# Side-chain substitutions in a minibinder against TsaB

The target was the bacterial protein TsaB, which takes part in making the tRNA modification threonylcarbamoyladenosine.

Target sequence: MRILALDTATESCSVALLIEGRSIAQEIELERGHAERILLMIDAVLAEAGVKLAGLDAIAFGRGPGSFTGVRLAASVTQGLAFGAGLGVVPVSDLQAVAQRALELSSTMSRVLVCNDARMGEVYWACYERGLDGLASAVGEERVGKPASVVLPSGWSSGQSSESSIYAVGRGFMAHPELRSIVSGGSAGVYEPLLPRALEIALLAAPEVAKGRLAGPEAALPVYLRDDVARVAQPKSLN

Starting binder, 81 residues: MTEEQMEKFFKKLRKKGYEIIKKDFGDLVKEYAAIDVDEDGEPEVLFLNKKSPPKELVEKIRELIEELLEEFGLSKEDFDN

Computed backbone of the complex, before any changes:
Amino acid sequence: MRILALDTATESCSVALLIEGRSIAQEIELERGHAERILLMIDAVLAEAGVKLAGLDAIAFGRGPGSFTGVRLAASVTQGLAFGAGLGVVPVSDLQAVAQRALELSSTMSRVLVCNDARMGEVYWACYERGLDGLASAVGEERVGKPASVVLPSGWSSGQSSESSIYAVGRGFMAHPELRSIVSGGSAGVYEPLLPRALEIALLAAPEVAKGRLAGPEAALPVYLRDDVARVAQPKSLN
Amino acid sequence: MTEEQMEKFFKKLRKKGYEIIKKDFGDLVKEYAAIDVDEDGEPEVLFLNKKSPPKELVEKIRELIEELLEEFGLSKEDFDN
């Protein structure tokens, strides 16, 4: 199974190639220049593996939430490459990717709260549990809002003690340190600054590819949680 | 621009842009990576191996962007971060 994954939704820019149960990955932290860098990284991981784009089974990508331009870029590159190579695509949540990264770092924790920095005083957030396959499984919906609006699933806060440790991850906890009190009751560290990576996107996509659950290239679309991703133009006169 | 307008605009831009490449620049189809709009509202046409897009293609994509902006009632400022 050969899956190319890419992510440009945050200040992390990454590519991963899952090949024959192994992986080749590159990542770099950038404030700008994701478009130029992601193409170089794709070319490099394919060359290292000796795999042509047409030899892939699918392309997976971080569909957000994340930066407006970054999520659009990931979708656009995925769509273009998939069209050119005749491949299916797998959209993957960037919040789920951070949760998966947390689960890979800890074999014992099973509950993950992801808070990513959404700027403007808000966070993108969601809750996950370790599924039977070891993959992050969503508990509830993805949300955007003020730190005060973050709410744990009800069964998590009934924390008879031993619990129920909650793994708090994402740069939202750096931007809004008051969020760390939500997971008080565990002395497990907040593993910041976890960003989404293409490697975890590939891991999350692998079961979908194995089951033949691929979308056409035109389904490589971003998910925007916040309505104001661009300023509304003044309407043209209809009079 | 609403999320719905944005999604529809870029979906149409990518579809029609790919058609332009396939029709008039067919030898570049396998090199093609993406079509996008930068923060100044200008075309961003990306190829693998960082090949420079032909000027003629960039101009056709610029014209397409202008047509779509008018169709959706948008301006270049709508793409500023």

The site comprised a helical surface, including target Leu39 and the stretch from Phe68 to Gly84, and an adjoining loop carrying Leu221, Tyr224 and Asp227. All structures and outcomes described here were computed, and none was checked by experiment. Each candidate was made from, and compared with, the best design so far, called the current lead.

## Candidate 1: F10T

Phe10, in the binder's first helix, lay against target Arg72. With threonine there, computed binding went down sharply, and no reliable pose emerged. The smaller side chain may have left Arg72 poorly covered in this background.

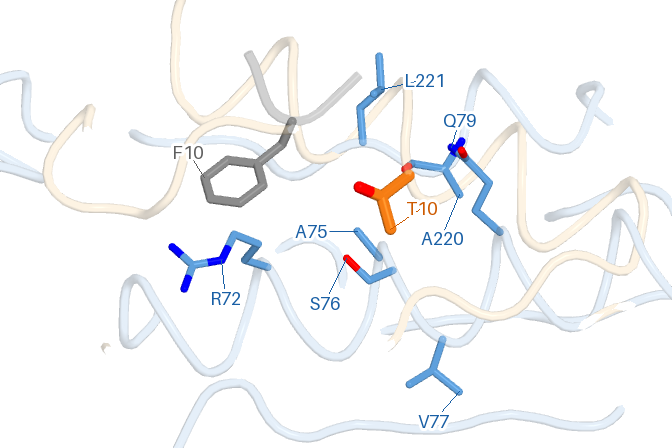
F10T overlaid on the earlier pose near target Arg72, with the old side chain in gray, the new one in orange and target residues in blue. Each close-up shows one of several predicted models, with close polar atoms joined by dashes; the text follows the consensus of the predictions, so the two can differ.

## Candidate 2: R14Y

Arg14, a turn further along that helix, hydrogen-bonded to target Ser76 and touched Gln79. The tyrosine candidate was predicted to bind much more tightly and became the current lead. Tyr14 gave up the hydrogen bond but rested on Ser76, Gln79 and Leu221, while binder Glu7 also reached Leu221. A broad ring probably suited this partly nonpolar patch better than a flexible, charged chain.

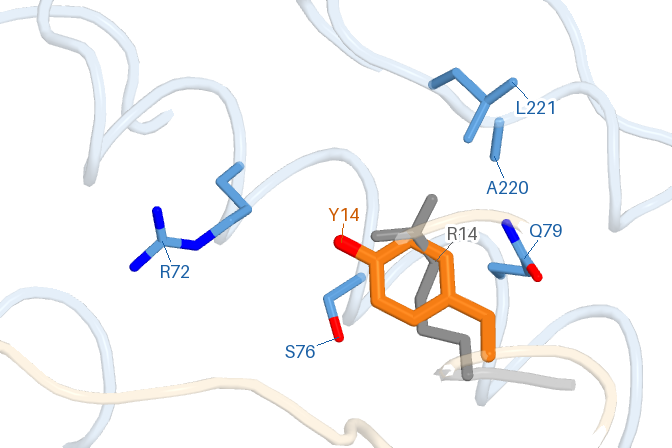
R14Y beside target Ser76, Gln79 and Leu221.

## Candidate 3: L46V

Leu46, on the binder's second strand, made a hydrophobic contact with target Leu39. Valine was computed to be strongly unfavorable, leaving no dependable complex. Being shorter, it may have failed to reach Leu39.

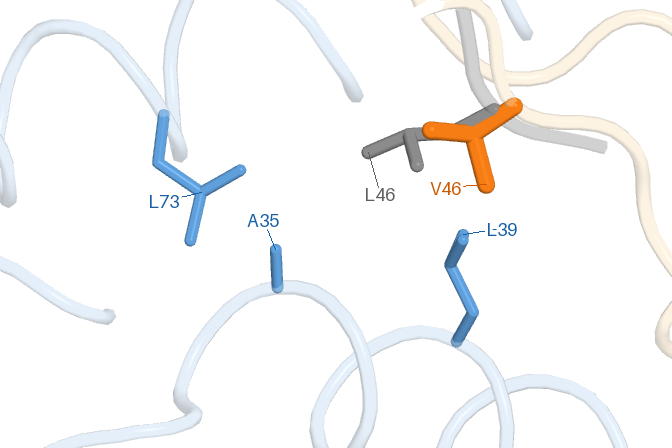
L46V with target Ala35, Leu39 and Leu73.

## Candidate 4: F10K, Y18K and Y32H

Binder Phe10 and Tyr18, both helical, touched target Arg72 and Phe83 respectively, and Tyr32, in a loop, covered Gly80. The candidate was a far poorer predicted binder and could not be placed with confidence. Lost aromatic surface and a lysine near Arg72 were plausible causes, though no single substitution could be blamed.

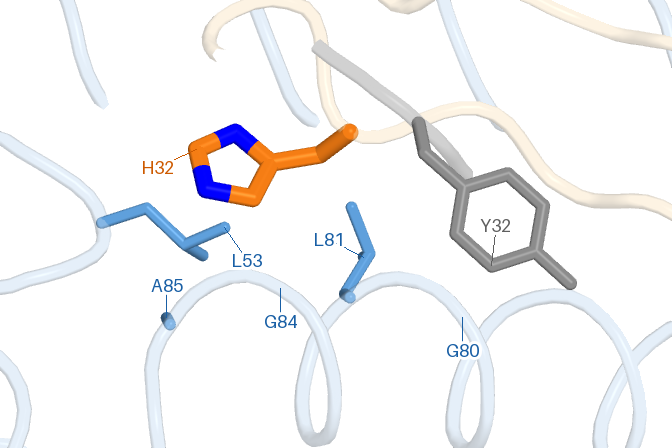
Y32H near target Gly80, Leu81 and Gly84.

## Candidate 5: Y14R and E77D

Tyr14 contacted target Ser76, Gln79 and Leu221, whereas binder Glu77, in a loop, had no persistent partner on the target. The modelled interaction got much weaker, with no trustworthy pose. Losing the ring probably mattered, but the starting design had docked with Arg14, so E77D may have contributed.

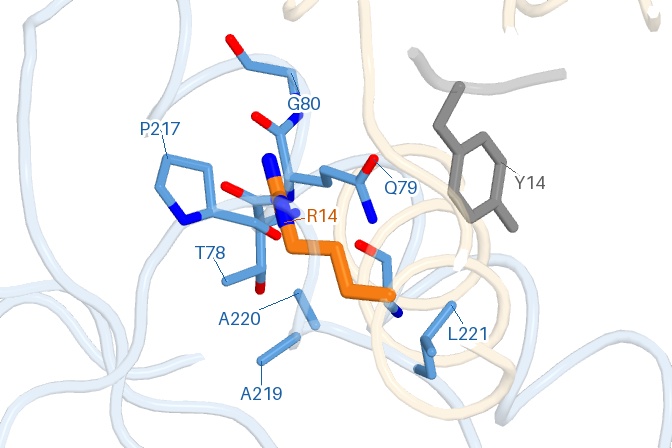
Y14R overlaid on the earlier pose near target Gln79 and Leu221.

## Candidate 6: A34I, N49G and F79L

Ala34, on the binder's first strand, sat against target Ser76 and Val77. In the binder's loops, Asn49 made a backbone hydrogen bond to target Asp43, and Phe79 grazed Phe68 and Arg72. Computed binding went down. The pose shifted, Ile34 met Leu39, Val77 and Leu81, and neither Gly49 nor Leu79 held a lasting contact. Binder Ile35 lost its backbone hydrogen bond to Ser76, suggesting that isoleucine at 34 pushed the strand away, although that substitution was not isolated.

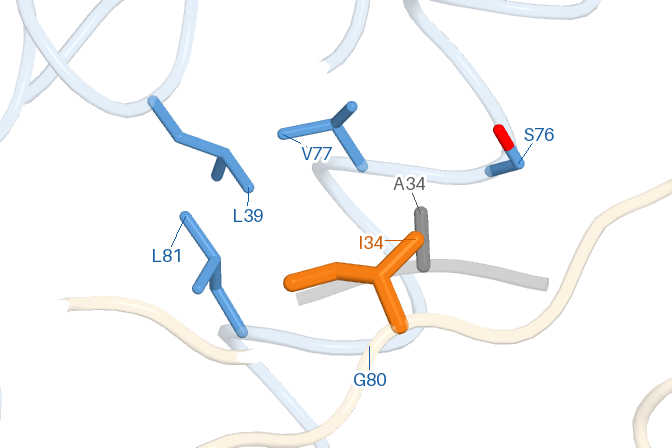
A34I among target Leu39, Ser76, Val77 and Leu81.

## Candidate 7: F47M

Phe47, on the second strand, only brushed target Leu39. The methionine candidate was predicted to bind more weakly. Met47 was equally peripheral, yet binder Glu7 and Tyr14 lost touch with Leu221, and Asp36 no longer lay against Arg72. The effect seemed indirect, perhaps arising from packing within the binder.

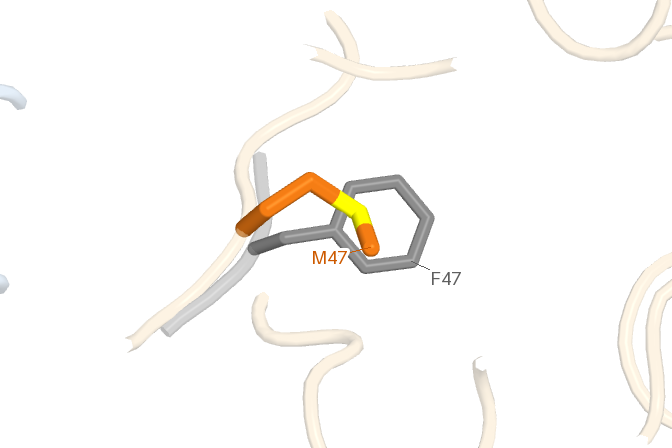
F47M, with no target residue close enough to be drawn.

## Candidate 8: F10T and F47M

Binder Phe10 still rested on target Arg72, and Phe47 lay at the fringe of Leu39. Together, these substitutions made a better predicted binder, which became the current lead. Thr10 hydrogen-bonded to Arg72 and touched Pro222, while Met47 remained marginal. Tyr14 gained a hydrogen bond to the Arg72 backbone and a contact with Ala75.

Each substitution had been unfavorable alone, but F10T had first been tried beside Arg14. The comparison with candidate 7 showed that threonine helped once Tyr14 and Met47 were present, possibly by leaving room for the tyrosine to settle.

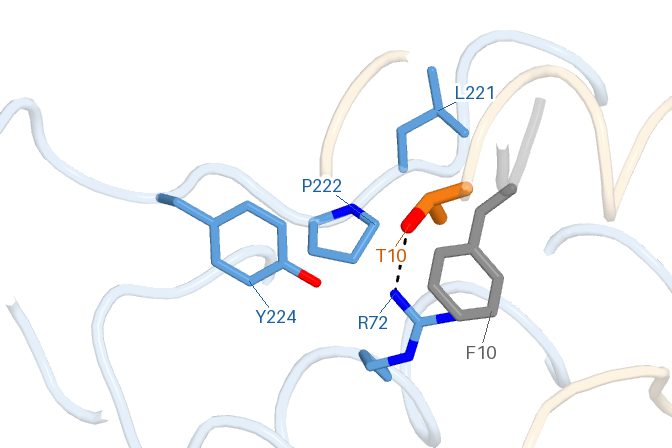
F10T beside target Arg72, Pro222 and Tyr224.

## Candidate 9: Y18F and K50R

Binder Tyr18 leaned on target Phe83, and Lys50, in a loop, on Leu40. Computed binding was essentially unchanged, and the current lead was retained. Phe18 and Arg50 kept the same partners, suggesting that neither the tyrosine hydroxyl nor the exact basic group mattered much.

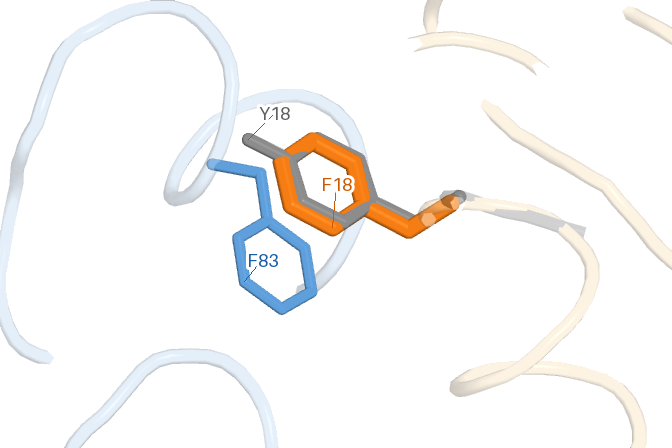
Y18F next to target Phe83.

## Candidate 10: M6R and Y14R

Met6, in the first helix, touched target Phe68 and Tyr224, while Tyr14 bonded to the Arg72 backbone and spanned Ala75, Ser76, Gln79 and Leu221. The pair was computed to be highly unfavorable. In a shifted pose, Arg6 sat close to the like-charged Arg72, Arg14 engaged only Ser76, and binder Thr10 lost hold of Arg72. Repulsion and reduced packing probably both contributed.

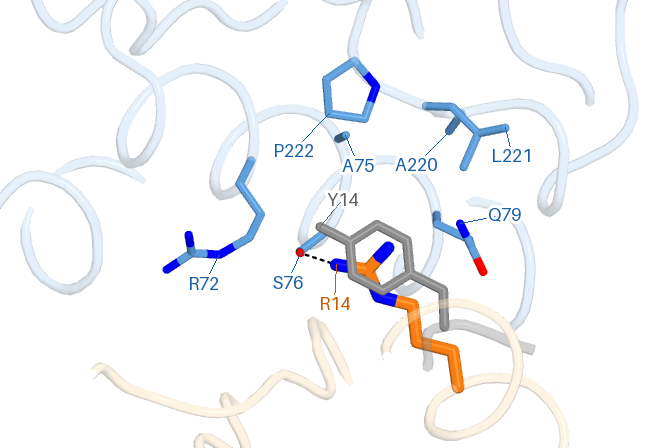
Y14R with target Arg72, Ser76, Gln79 and Leu221.

## Candidate 11: E3R and E44D

Glu3, early in the first helix, touched target Tyr224 and lay near the like-charged Asp227. Glu44, on the second strand, skimmed Ala35 and Leu73. Computed binding went down steeply, and no credible pose was found. Arginine might have paired with Asp227, but target Arg226 and Arg231 were also nearby. The cause remained unresolved.

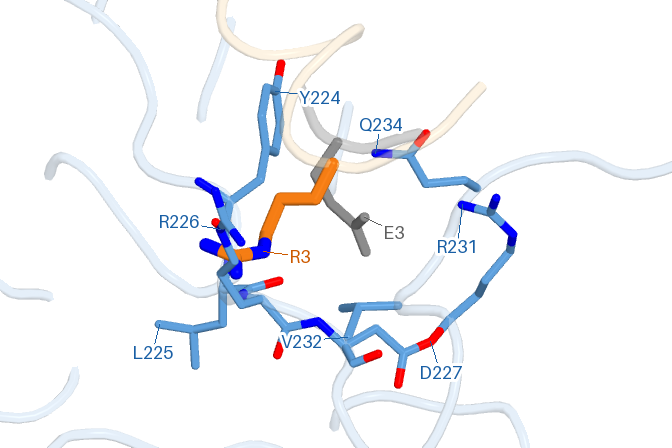
E3R overlaid on the earlier pose near target Tyr224, Arg226 and Asp227.

## Candidate 12: E7R, K23E and N49G

Neither Glu7 nor Lys23, in the first helix, held a steady contact with the target, and binder Asn49 barely reached Asp43. The modelled interaction got stronger, and this candidate became the current lead. None of the new residues engaged the target consistently, although binder Glu3 no longer had a close like-charge approach to Asp227. Relief of that repulsion may have helped, but the contacts did not identify a responsible substitution.

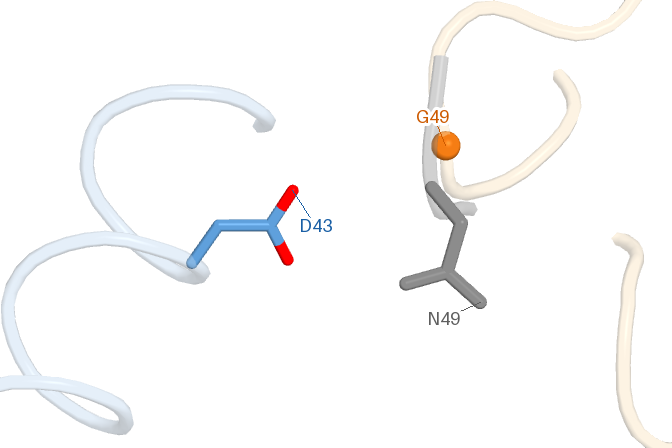
N49G near target Asp43.

## Candidate 13: Y14K and A33F

Binder Tyr14 bridged the target's Arg72–Gln79 stretch and Leu221, and Ala33, on the first strand, touched Leu39. This candidate was predicted to bind far more weakly and yielded no convincing pose. Lysine removed the ring and phenylalanine may have crowded Leu39; either could have been responsible.

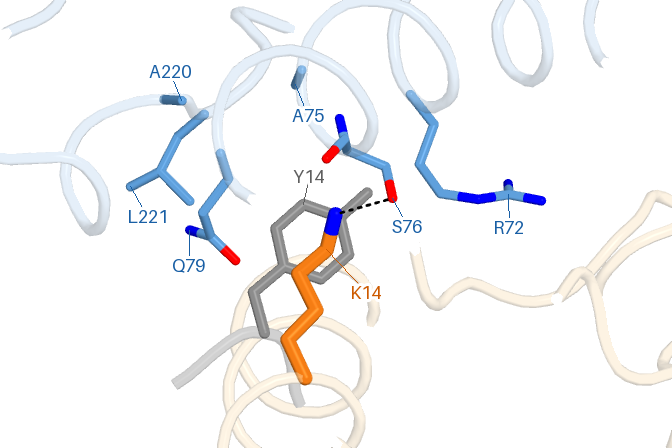
Y14K with target Arg72, Ser76, Gln79 and Leu221.

## Candidate 14: D36H and D80N

Asp36, on the first strand, formed a salt bridge with target Arg72 and touched Ser76. Binder Asp80, in the terminal loop, scarcely met Lys236. The result was a poorer predicted binder. His36 rested on Leu73 instead, Asn80 grazed Phe68 and Ala233, and binder Thr10 lost Arg72 and Pro222. New backbone hydrogen bonds elsewhere did not compensate. The missing salt bridge was the likeliest cause, though it was not tested separately.

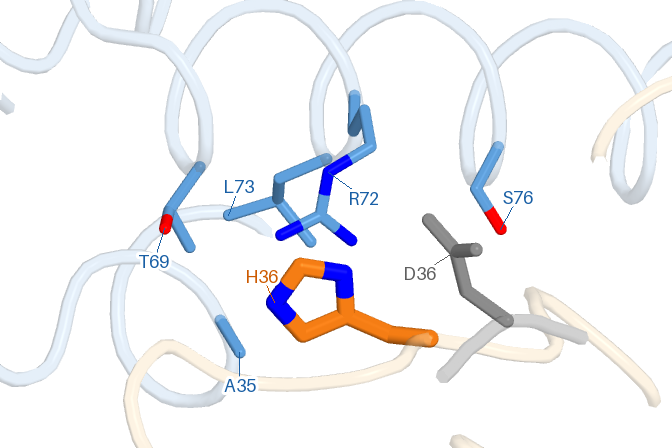
D36H near target Arg72, Leu73 and Ser76.

## Candidate 15: A34T

Binder Ala34 fitted against target Ser76 and Val77. Threonine made the modelled interaction weaker. Thr34 kept only Val77, and binder Tyr14 lost Ala75, although Tyr18 gained contacts with Gln79 and Gly80. Isoleucine here had also lost Ser76, so the space was probably too tight for a branched side chain.

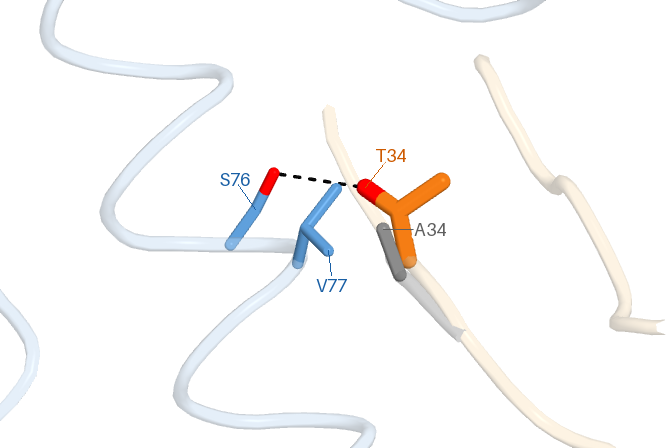
A34T against target Ser76 and Val77.

## Candidate 16: E3V and A33Y

Binder Glu3 lay along target Tyr224, Asp227 and Val229, with a backbone-to-backbone hydrogen bond to Asp227, while Ala33 touched Leu39. Computed binding went down by a large margin. Val3 contacted Tyr224, Asp227 and Asp228 without that bond, Tyr33 met Leu81 instead of Leu39, and binder Thr10 lost its hydrogen bond to Arg72. As in candidate 13, a ring at 33 may have been too bulky, but neither candidate isolated it.

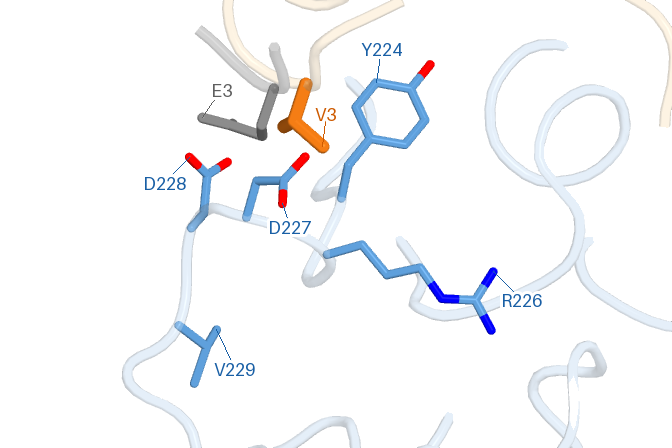
E3V beside target Tyr224, Asp227 and Val229.

## Candidate 17: L48I

Leu48, in a binder loop, contacted target Leu81. Isoleucine left predicted binding about the same, and the current lead was kept. Ile48 also touched Leu81, so this spot apparently accepted either aliphatic shape.

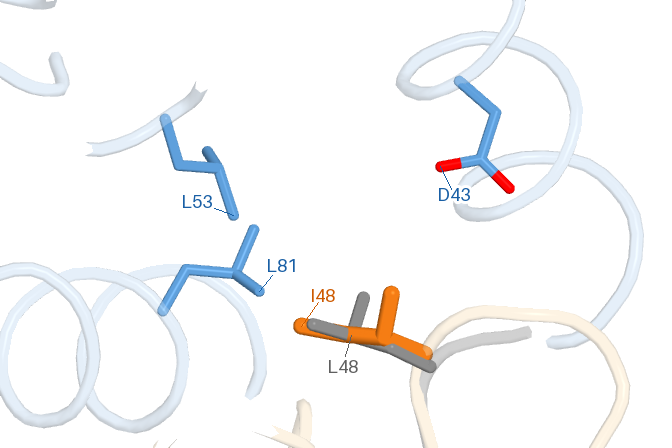
L48I near target Leu53 and Leu81.

## The resulting design

Candidate 12 was the best overall, carrying E7R, F10T, R14Y, K23E, F47M and N49G. It was predicted to bind much more tightly than the starting design, with a confidently modelled interface.

Final sequence: MTEEQMRKFTKKLYKKGYEIIKEDFGDLVKEYAAIDVDEDGEPEVLMLGKKSPPKELVEKIRELIEELLEEFGLSKEDFDN

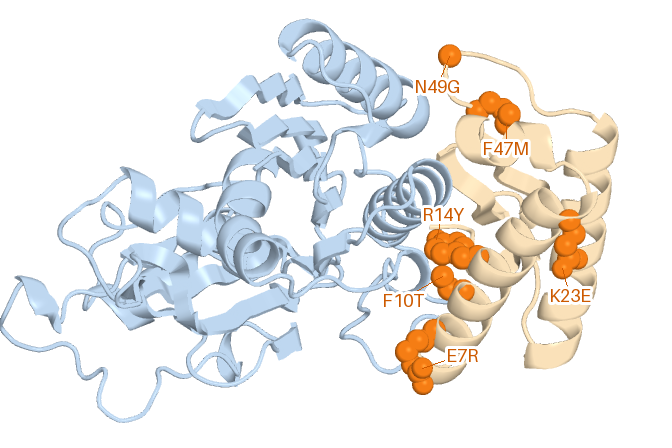
The whole final complex, with the target in pale blue, the binder in pale orange and side chains that differ from the start as orange spheres.

## What the predictions favored against TsaB

The clearest preference was for tyrosine at binder position 14, linking the target's Ala75–Gln79 surface to Leu221. Target Arg72 was best served by an acid at 36 and a hydrogen-bonding threonine at 10, the latter favorable only alongside Tyr14 and Met47.

On the binder's strands, the predictions favored alanine at 34, probably alanine at 33, and the full length of leucine at 46 to reach target Leu39. Position 18 accepted either tyrosine or phenylalanine against Phe83, position 48 leucine or isoleucine against Leu81, and position 50 lysine or arginine against Leu40. Binder Glu3, Met6 and Tyr32 appeared worth keeping for their contacts with target Tyr224, Phe68 and Gly80 respectively, although each was changed only in combination.

The predictions argued against branched side chains at 34 and valine at 46. With less certainty about the individual substitutions, they also disfavored rings at 33, loss of the acid at 36, and basic residues at 6, 10 or 14, close to the target's positively charged Arg72.